Mutating a minibinder against a thioesterase domain-containing protein

The target is a thioesterase domain-containing protein.

Target sequence: MTNPIPSPKTTRHLQDMEKMLRGELPPPPIARLLGLLLTSVEPSRVVMELDASARHANPMGTLHGGVICDLADLAMGAAMSTTLEDEESFTTLDLTTKFLKPIWNARLRATGRVVKRTRTLGLIECEVEDDKGSLVAKVFSSCMVLRGDEARGR

Starting binder sequence: SEVERLQAEAGDLERQMASVKRQIQEPDDGDERVVAMLIAQLFGILEVWARTMDELKAAEARAAAASGQ

The predicted pose of the binder on its target:
């Protein structure tokens, strides 16, 4: 029995993320290096997770802030990608992280969510929570949408 | 109390962030300059909120120490 046709908004970006979710496409190398796992993909909303442990620690023994930034950035970038047409890409302009509690060992969940996408701008937010639902970090990122002819349109 | 005051201030800032996010999400008909200005406003509120949350944590620690004496 065939499944219904996916929504008319199916793009190469969404197909790639769905393949990664199913294990049919490898995650980005940085995600493999750090152990960052894609666990949910929805339009404008992506969840990534990390089992934080001593291997991610800074010299003080707490989870390195850079790892939290990588986790959030990947979740936000994936969420942004769900809004892209096949011919579009994006580049990150900024990443603003507010760290709210230290973590030693915990399962973290980063929920990236597109707040707004205009023709050329994206605003994405991410909340990073521990397994008790406590807020570990709050993150915002803005990005610029690129189209295939922008580099050549000169 | 100090804790209650800081909790109320954090809640107010959270409501302000939610309000600015709603304005960002309204249709803009391609005027991205307005969206960029609202994003800057949001980031300003976020900075104040993060400082308030740091102060709240410190106040909570002081209150816990005082009640343990």
């Amino acid at each position: 029995m065939t499944n219904p046709i996916p929504s008319p908004k199916t793009t190469r970006h969404l197909q790639d993320m769905e393949k990664m979710l199913r294990g049919e496409l490898p995650p980005p190398p940085i995600a493999r290096l750090l152990g960052l796992l894609l666990t949910s993909v929805e339009p404008s909303r992506v969840v990534m997770e990390l089992d934080a442990s001593a291997r991610h620690a800074n010299p003080m023994g707490t989870l390195h802030g850079g790892v939290i930034c990588d986790l959030a950035d990947l979740a936000m970038g994936a969420a942004m990608s769900t809004t892209l047409e096949d011919e579009e890409s994006f580049t990150t302009l900024d990443l603003t992280t507010k760290f709210l509690k230290p973590i030693w060992n915990a399962r973290l969940r980063a929920t990236g969510r597109v707040v707004k996408r205009t023709r050329t701008l994206g605003l994405i937010e991410c909340e990073v929570e521990d397994d008790k639902g406590s807020l570990v970090a709050k993150v915002f990122s803005s990005c610029m949408v690129l189209r295939g002819d922008e580099a050549r349109g000169r | 109390s100090e804790v209650e005051r800081l909790q109320a201030e954090a809640g107010d800032l959270e409501r302000q962030m939610a309000s600015v996010k709603r304005q960002i999400q309204e249709p803009d008909d391609g005027d991205e300059r307005v969206v960029a200005m609202l994003i800057a406003q949001l980031f300003g509120i976020l900075e104040v909120w993060a400082r308030t949350m740091d102060e709240l944590k410190a106040a909570e620690a002081r209150a816990a120490a005082a009640s343990g004496q």

Every structure and every effect on binding described here is predicted by computation, not measured.

Round 1 gives the binder arginine in place of Glu32, arginine in place of Val35 and glutamine in place of Ala50. Predicted affinity falls sharply. In the starting design, Glu32 hydrogen-bonds to the target's Thr118 and Thr120, Val35 rests on target Thr118, and Ala50 lies against target Lys98. The variant cannot be placed reliably. Arginines may be unwelcome beside the target's positive Lys116 and Arg119, but the mutations are not separated. The starting design remains the parent sequence.

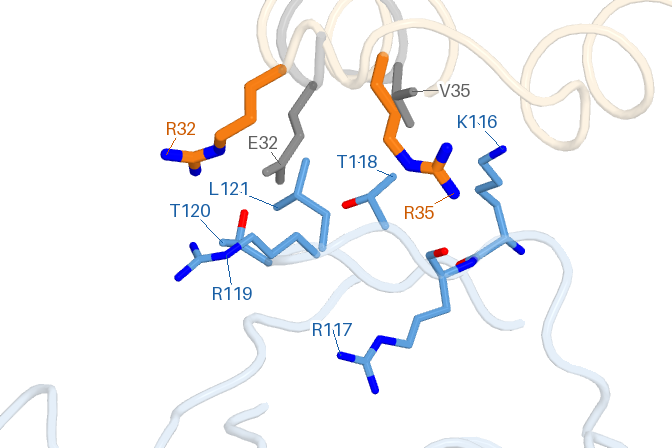
Arginines in place of Glu32 and Val35, overlaid on the parent's pose, with old side chains gray, new ones orange and target residues Lys116 to Leu121 blue. Each close-up shows one of several predicted models, with close polar atoms joined by dashes; the text follows the consensus of the predictions, so the two can differ.

Round 2 puts leucine in place of Glu32, early in the binder's second helix. Predicted affinity decreases, and the mutation is dropped. Glutamate hydrogen-bonds to the target's Thr118 and Thr120, including the backbone of the latter. A leucine side chain cannot make such bonds, which may be why the model finds no convincing placement.

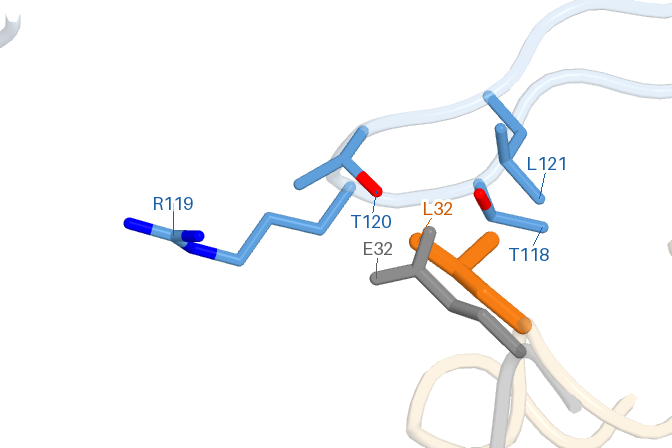
Leucine in place of Glu32, overlaid on the parent's pose beside target Thr118 and Thr120.

Round 3 tries tyrosine in place of Asp28, in the loop between the binder's helices. Predicted affinity is essentially unchanged. Aspartate only grazes the target's Lys116 and Thr118, whereas the ring lies against them. The added contact brings no evident benefit, and the parent sequence stays.

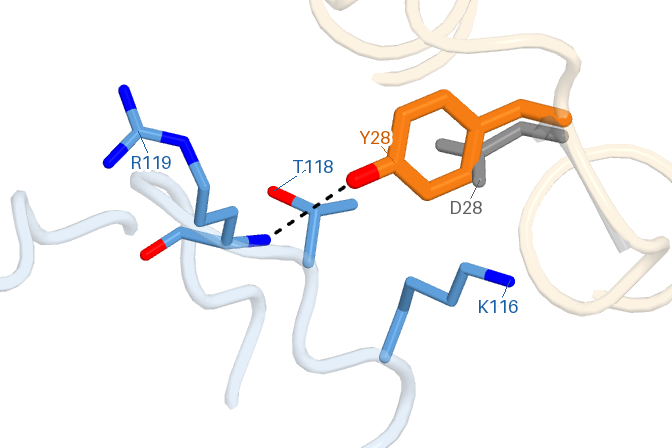
Tyrosine in place of Asp28, with target Lys116, Thr118 and Arg119.

Round 4 puts lysine in place of Ala50, in the second helix. Predicted affinity rises sharply. Like alanine, lysine lies against target Lys98, but it also reaches target Thr96 with a hydrogen bond. Elsewhere, binder Glu32, Leu42 and Phe43 gain contact with target Arg119, Leu123 and Thr96, respectively, while the losses include binder Glu47's salt bridge to target Lys98. A long side chain with a polar tip may settle the helix better on the target's strands. This variant becomes the parent sequence.

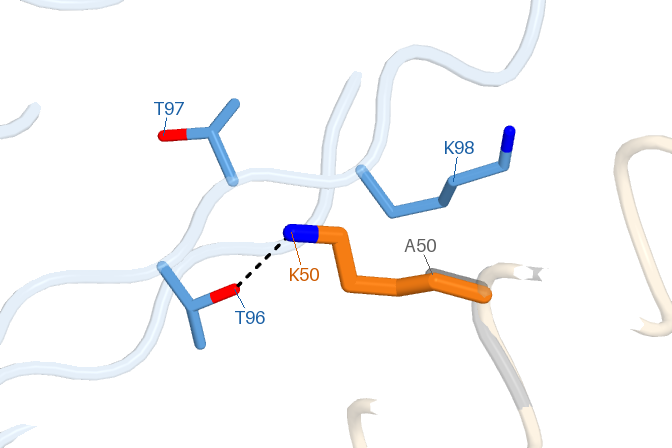
Lysine in place of Ala50 near target Thr96 and Lys98, with the old binder overlaid on the new pose.

Round 5 combines arginine in place of Gln25 with isoleucine in place of Leu56. Predicted affinity holds about level. In the first helix, arginine rests on target Val115 as glutamine does, and binder position 56 makes no lasting target contact with either side chain. Neither mutation is kept.

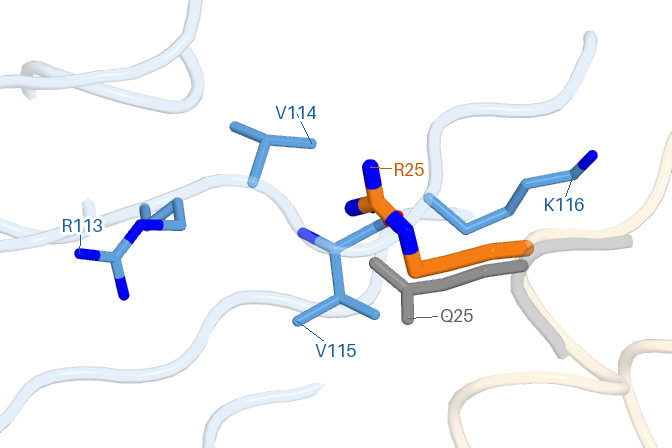
Arginine in place of Gln25, with target Arg113, Val115 and Lys116.

Round 6 introduces tyrosine in place of Ile24, arginine in place of Glu26 and lysine in place of Asp28. The variant is expected to be a much weaker binder and is set aside. In the parent sequence, Ile24 fits against target Lys116 and Leu123, the Glu26 backbone hydrogen-bonds to that lysine, and Asp28 now forms a salt bridge with it. No dependable complex emerges. Charge repulsion and crowding by the tyrosine are both plausible causes.

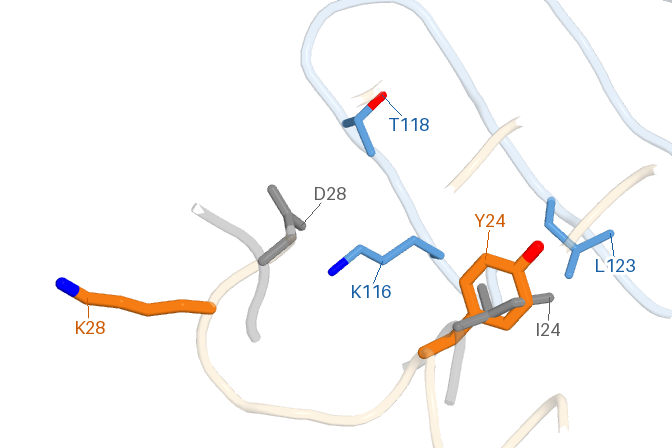
Tyrosine in place of Ile24 and lysine in place of Asp28, overlaid on the parent's pose near target Lys116, Thr118 and Leu123.

Round 7 tests valine in place of Gln25 and asparagine in place of Phe43. Predicted affinity decreases greatly, so both are dropped. Binder Gln25 touches target Val115, while binder Phe43 covers a broad patch including the target's Asp94, Thr96, Leu123 and Phe140. The variant's position is uncertain. A small polar amide probably cannot replace that ring, although the valine may contribute too.

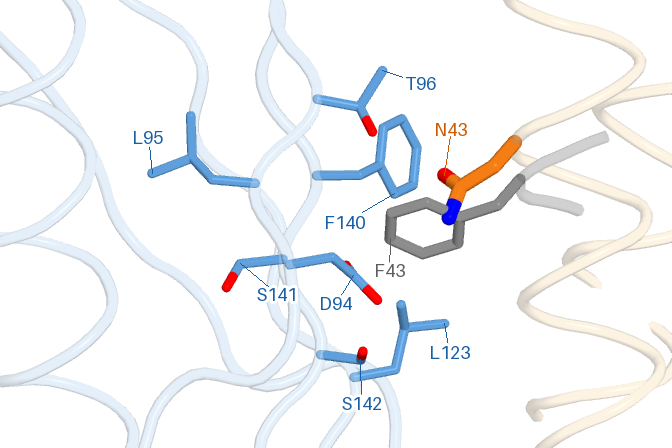
Asparagine in place of Phe43, with target Asp94, Thr96, Leu123 and Phe140.

Round 8 has valine in place of Ile24, phenylalanine in place of Glu26 and arginine in place of Glu32. Together they are expected to hurt badly, and none is kept. The original residues hold target Lys116, Leu123 and the loop from Thr118 to Thr120, and their replacements yield no trustworthy arrangement. Losing the glutamate's hydrogen bonds is a likely factor, given round 2.

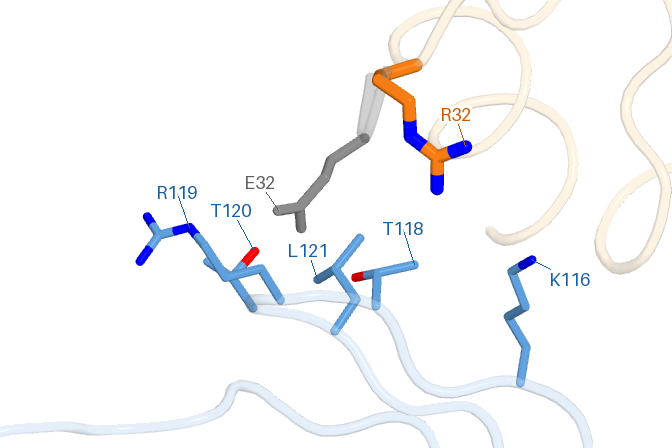
Arginine in place of Glu32, overlaid on the parent's pose beside target Thr118, Arg119 and Thr120.

Round 9 puts glutamate in place of Ala36, methionine in place of Ile39 and alanine in place of Asp54, all in the second helix. Predicted affinity falls steeply. Where alanine only brushes target Leu121, Glu36 hydrogen-bonds to target Thr118 and Thr120. Met39 trades target Leu123 for Lys116, Thr118 and Leu121, and Ala54 gives up a salt bridge to target Lys98. The binder shifts, and its Glu26 and Glu32 lose hydrogen bonds, so the new contacts may displace better ones. The parent sequence stays.

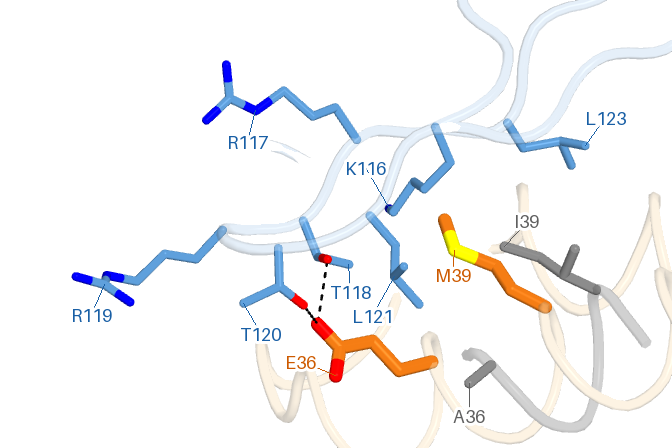
Methionine in place of Ile39 and glutamate in place of Ala36, with target Lys116 to Leu121 and Leu123.

Round 10 pairs tryptophan in place of Asp28 with glutamine in place of Trp49. Predicted affinity increases. Trp28 loses the salt bridge to target Lys116 and hardly meets it, while Gln49 hydrogen-bonds to target Lys98, on which the old ring leaned. Binder Lys50 and Asp54 let go of that lysine, and Lys50 loses its hydrogen bond to target Thr96. In the first helix, Glu14 now forms a salt bridge with target Lys98 and Met17 reaches target Phe140. The gain may reflect this rearrangement, and neither mutation can be credited alone. Both enter the parent sequence.

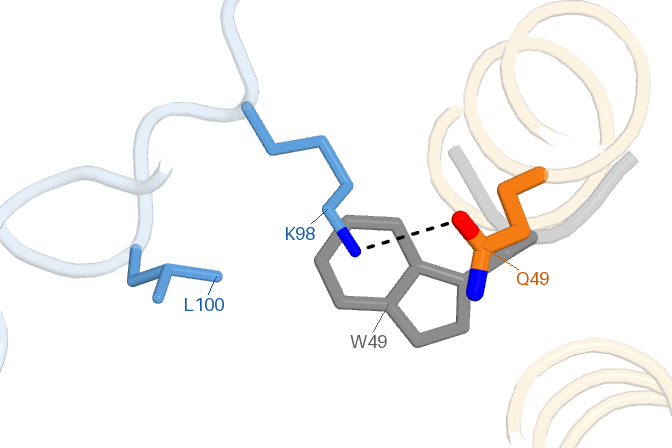
Glutamine in place of Trp49, with target Lys98 and Leu100.

Round 11 brings threonine in place of Pro27, tryptophan in place of Gln49 and methionine in place of Lys50. This is expected to be a far weaker binder. In the parent sequence, Pro27 skims target Lys116, Gln49 hydrogen-bonds to target Lys98 and Lys50 lies on target Thr96. The mutations free the loop backbone and remove polar tips from the helix, but without a reliable complex the cause is unresolved. All are discarded.

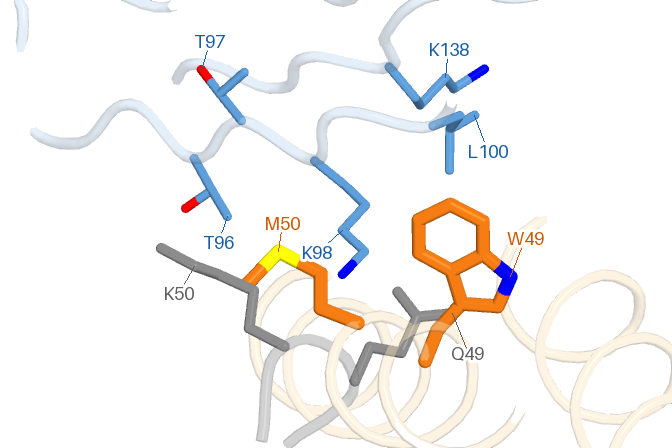
Methionine in place of Lys50 and tryptophan in place of Gln49, with target Thr96, Lys98 and Leu100.

Round 12 tries aspartate in place of Trp28, leucine in place of Phe43 and methionine in place of Leu46. Predicted affinity scarcely moves. Asp28 recovers its salt bridge to target Lys116. Leu43 retains only target Phe140 from the ring's broad patch, while Met46 extends from that same residue to target Thr96, Thr97 and Lys98. Gains and losses may cancel, and the parent sequence is retained.

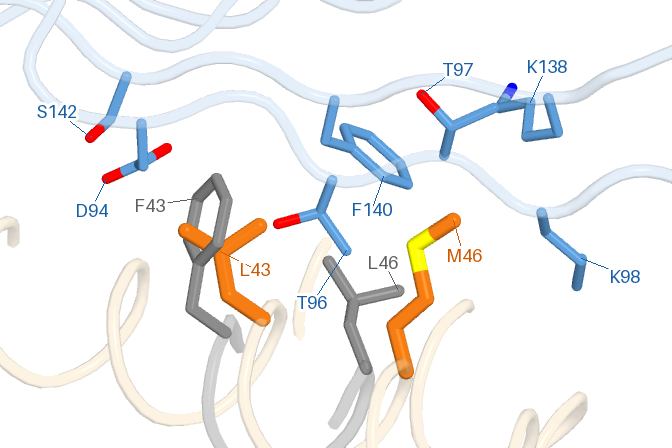
Leucine in place of Phe43 and methionine in place of Leu46, with target Asp94, Thr96, Lys98 and Phe140.

Round 13 uses leucine in place of Pro27, phenylalanine in place of Leu42 and glutamate in place of Leu46. Predicted affinity falls a long way, and none is carried forward. Both original leucines sit on target Phe140, and Leu42 also meets target Leu123. The variant has no well-defined placement. A carboxylate or a bulkier ring could disturb this hydrophobic patch, and losing the loop proline could also matter.

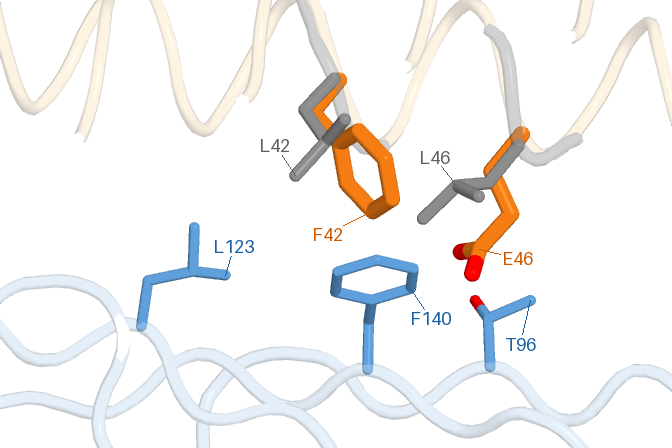
Phenylalanine in place of Leu42 and glutamate in place of Leu46, overlaid on the parent's pose near target Thr96, Leu123 and Phe140.

Round 14 tests threonine in place of Pro27 alone. Predicted affinity decreases sharply, and the parent sequence stays. Proline makes only glancing contact with target Lys116, so the contacts do not explain why the variant cannot be docked with confidence. Its rigid ring may help shape the binder's loop in this sequence.

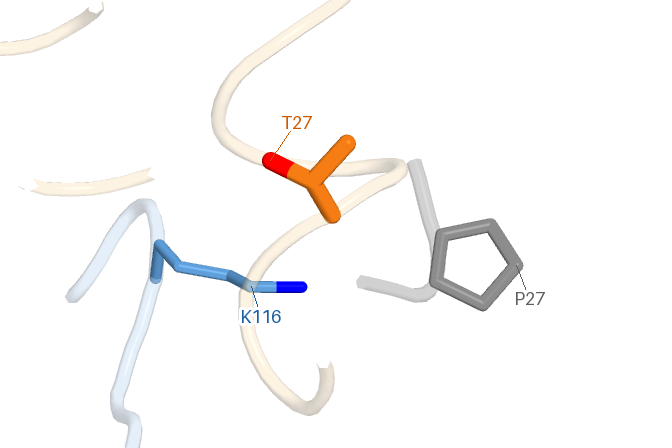
Threonine in place of Pro27, overlaid on the parent's pose beside target Lys116.

Round 15 combines isoleucine in place of Met17 with tyrosine in place of Glu32. The pair is expected to hurt greatly and is rejected. Binder Met17 touches target Phe140, and binder Glu32 hydrogen-bonds to side chains and backbone in the target's loop from Thr118 to Thr120. The new contacts are uncertain, but tyrosine is unlikely to reproduce the bonding of a compact carboxylate.

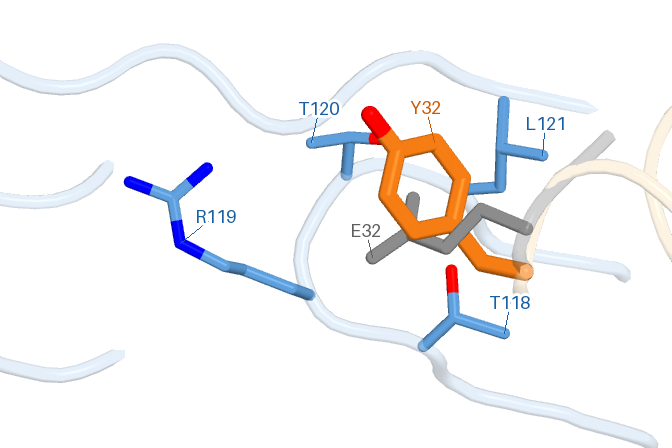
Tyrosine in place of Glu32, overlaid on the parent's pose beside target Thr118 to Leu121.

Round 16 puts alanine in place of Lys21 and tryptophan in place of Phe43. Predicted affinity falls far below that of the parent sequence, which is kept. Binder Lys21 forms a salt bridge with target Glu125 and lies against target Val115 and Phe140. Alanine cannot supply that charge, and tryptophan may be too large for the patch that binder Phe43 covers. With no credible complex, either could be responsible.

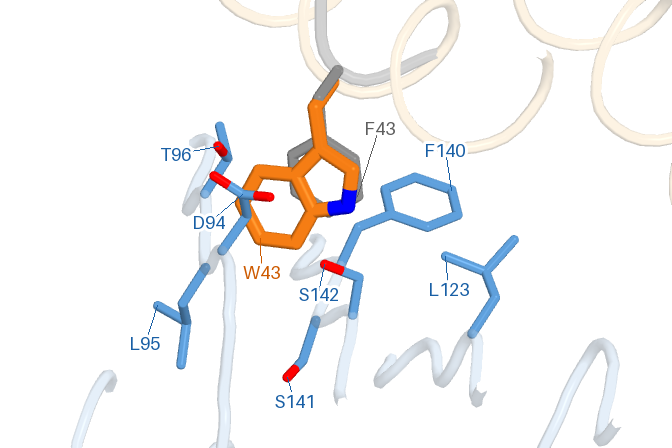
Tryptophan in place of Phe43, overlaid on the parent's pose near target Asp94, Thr96, Leu123 and Phe140.

Round 17 tries phenylalanine in place of Leu46. Predicted affinity stays about the same. Leucine touches only target Phe140, whereas the ring also reaches target Thr96, Thr97, Lys98 and Lys138. Binder Glu47 and Lys50 gain hydrogen bonds to target Thr96, but losses such as binder Glu14's salt bridge to target Lys98 may offset them. The parent sequence is unchanged.

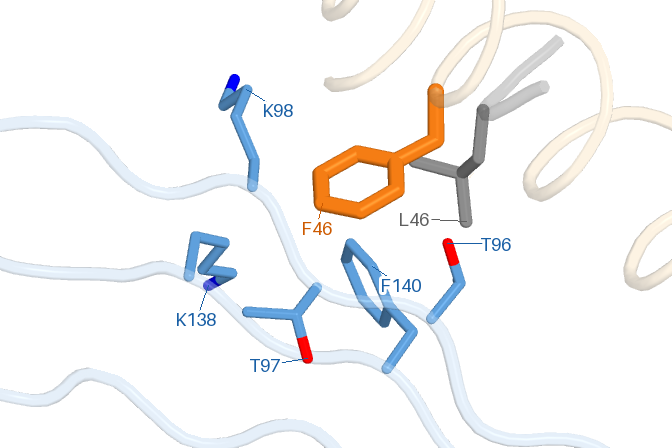
Phenylalanine in place of Leu46, with target Thr96, Lys98, Lys138 and Phe140.

Round 18 joins threonine in place of Pro27, phenylalanine in place of Leu46 and tryptophan in place of Gln49. Predicted affinity rises, and this becomes the parent sequence. Target Lys116, which proline only skimmed, now hydrogen-bonds to the backbone of binder Thr27 and Gln25 and forms a salt bridge with binder Asp29. Phe46 spreads over target Thr96, Lys98, Lys138 and Phe140, and Trp49 exchanges glutamine's hydrogen bond for contact with target Lys98 and Leu100. Alone, the threonine is predicted to hurt badly and the phenylalanine to change little, so the mutations appear to depend on one another.

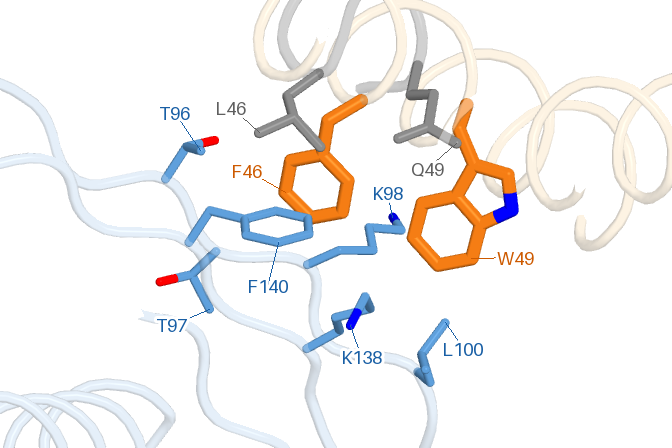
Phenylalanine in place of Leu46 and tryptophan in place of Gln49, with target Thr96, Lys98, Leu100, Lys138 and Phe140.

Round 19 puts methionine in place of Phe46. The result is expected to be a much weaker binder and is not kept. Without the ring that spans target Thr96, Lys98, Lys138 and Phe140, no reliable placement is found. Methionine is tolerated in round 12, as is leucine in earlier parents, but those sequences contain Pro27. The ring may therefore matter especially when the binder carries Thr27.

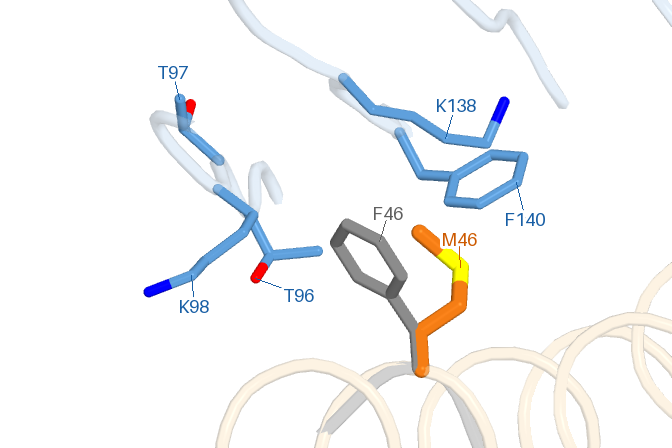
Methionine in place of Phe46, overlaid on the parent's pose near target Thr96, Lys98, Lys138 and Phe140.

The best design overall comes from round 18 and is expected to be a much stronger binder than the start. It carries Thr27, Trp28, Phe46 and Lys50, with the original Trp49 restored.

Final binder sequence: SEVERLQAEAGDLERQMASVKRQIQETWDGDERVVAMLIAQLFGIFEVWKRTMDELKAAEARAAAASGQ

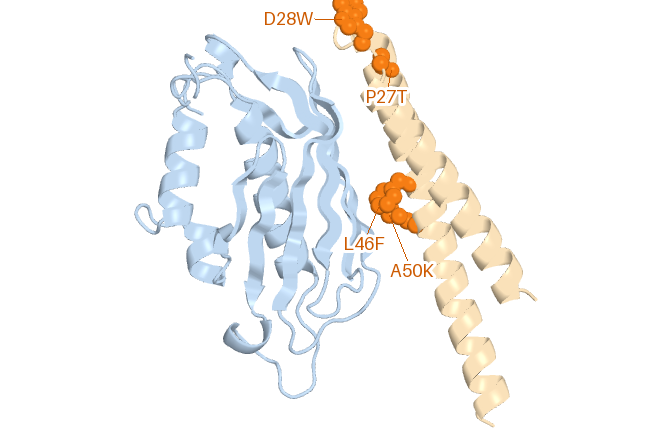
The whole final complex, with the target pale blue, the binder pale orange and side chains that differ from the start as orange spheres.

The predictions favor a binder that lays a hydrophobic face across the target's Leu123 and Phe140, using Ile24, Ile39, Leu42, Phe43 and Phe46. Phenylalanine gives broad coverage at position 43, where leucine is tolerated alongside other mutations. Positions 27, 46 and 49 are best judged together, since Thr27 is favored only in the variant that has both Phe46 and Trp49.

Around that face, the predictions favor polar anchors: glutamate at binder position 32 for the target's Thr118 and Thr120, and lysine at position 50 for target Thr96, the clearest gain from a single mutation. The best design also pairs its Lys21 with target Glu125, its Asp54 with target Lys98, and its loop backbone and Asp29 with target Lys116. Binder position 25 accepts glutamine or arginine, and position 28 aspartate or an aromatic ring.

The predictions argue against replacing binder Glu32 and against introducing Thr27 on its own. With less certainty, because these mutations come in combinations, they also disfavor added positive charge facing the target's stretch from Lys116 to Arg119, asparagine or glutamate within the hydrophobic face, tryptophan at position 43, and the loss of binder Lys21.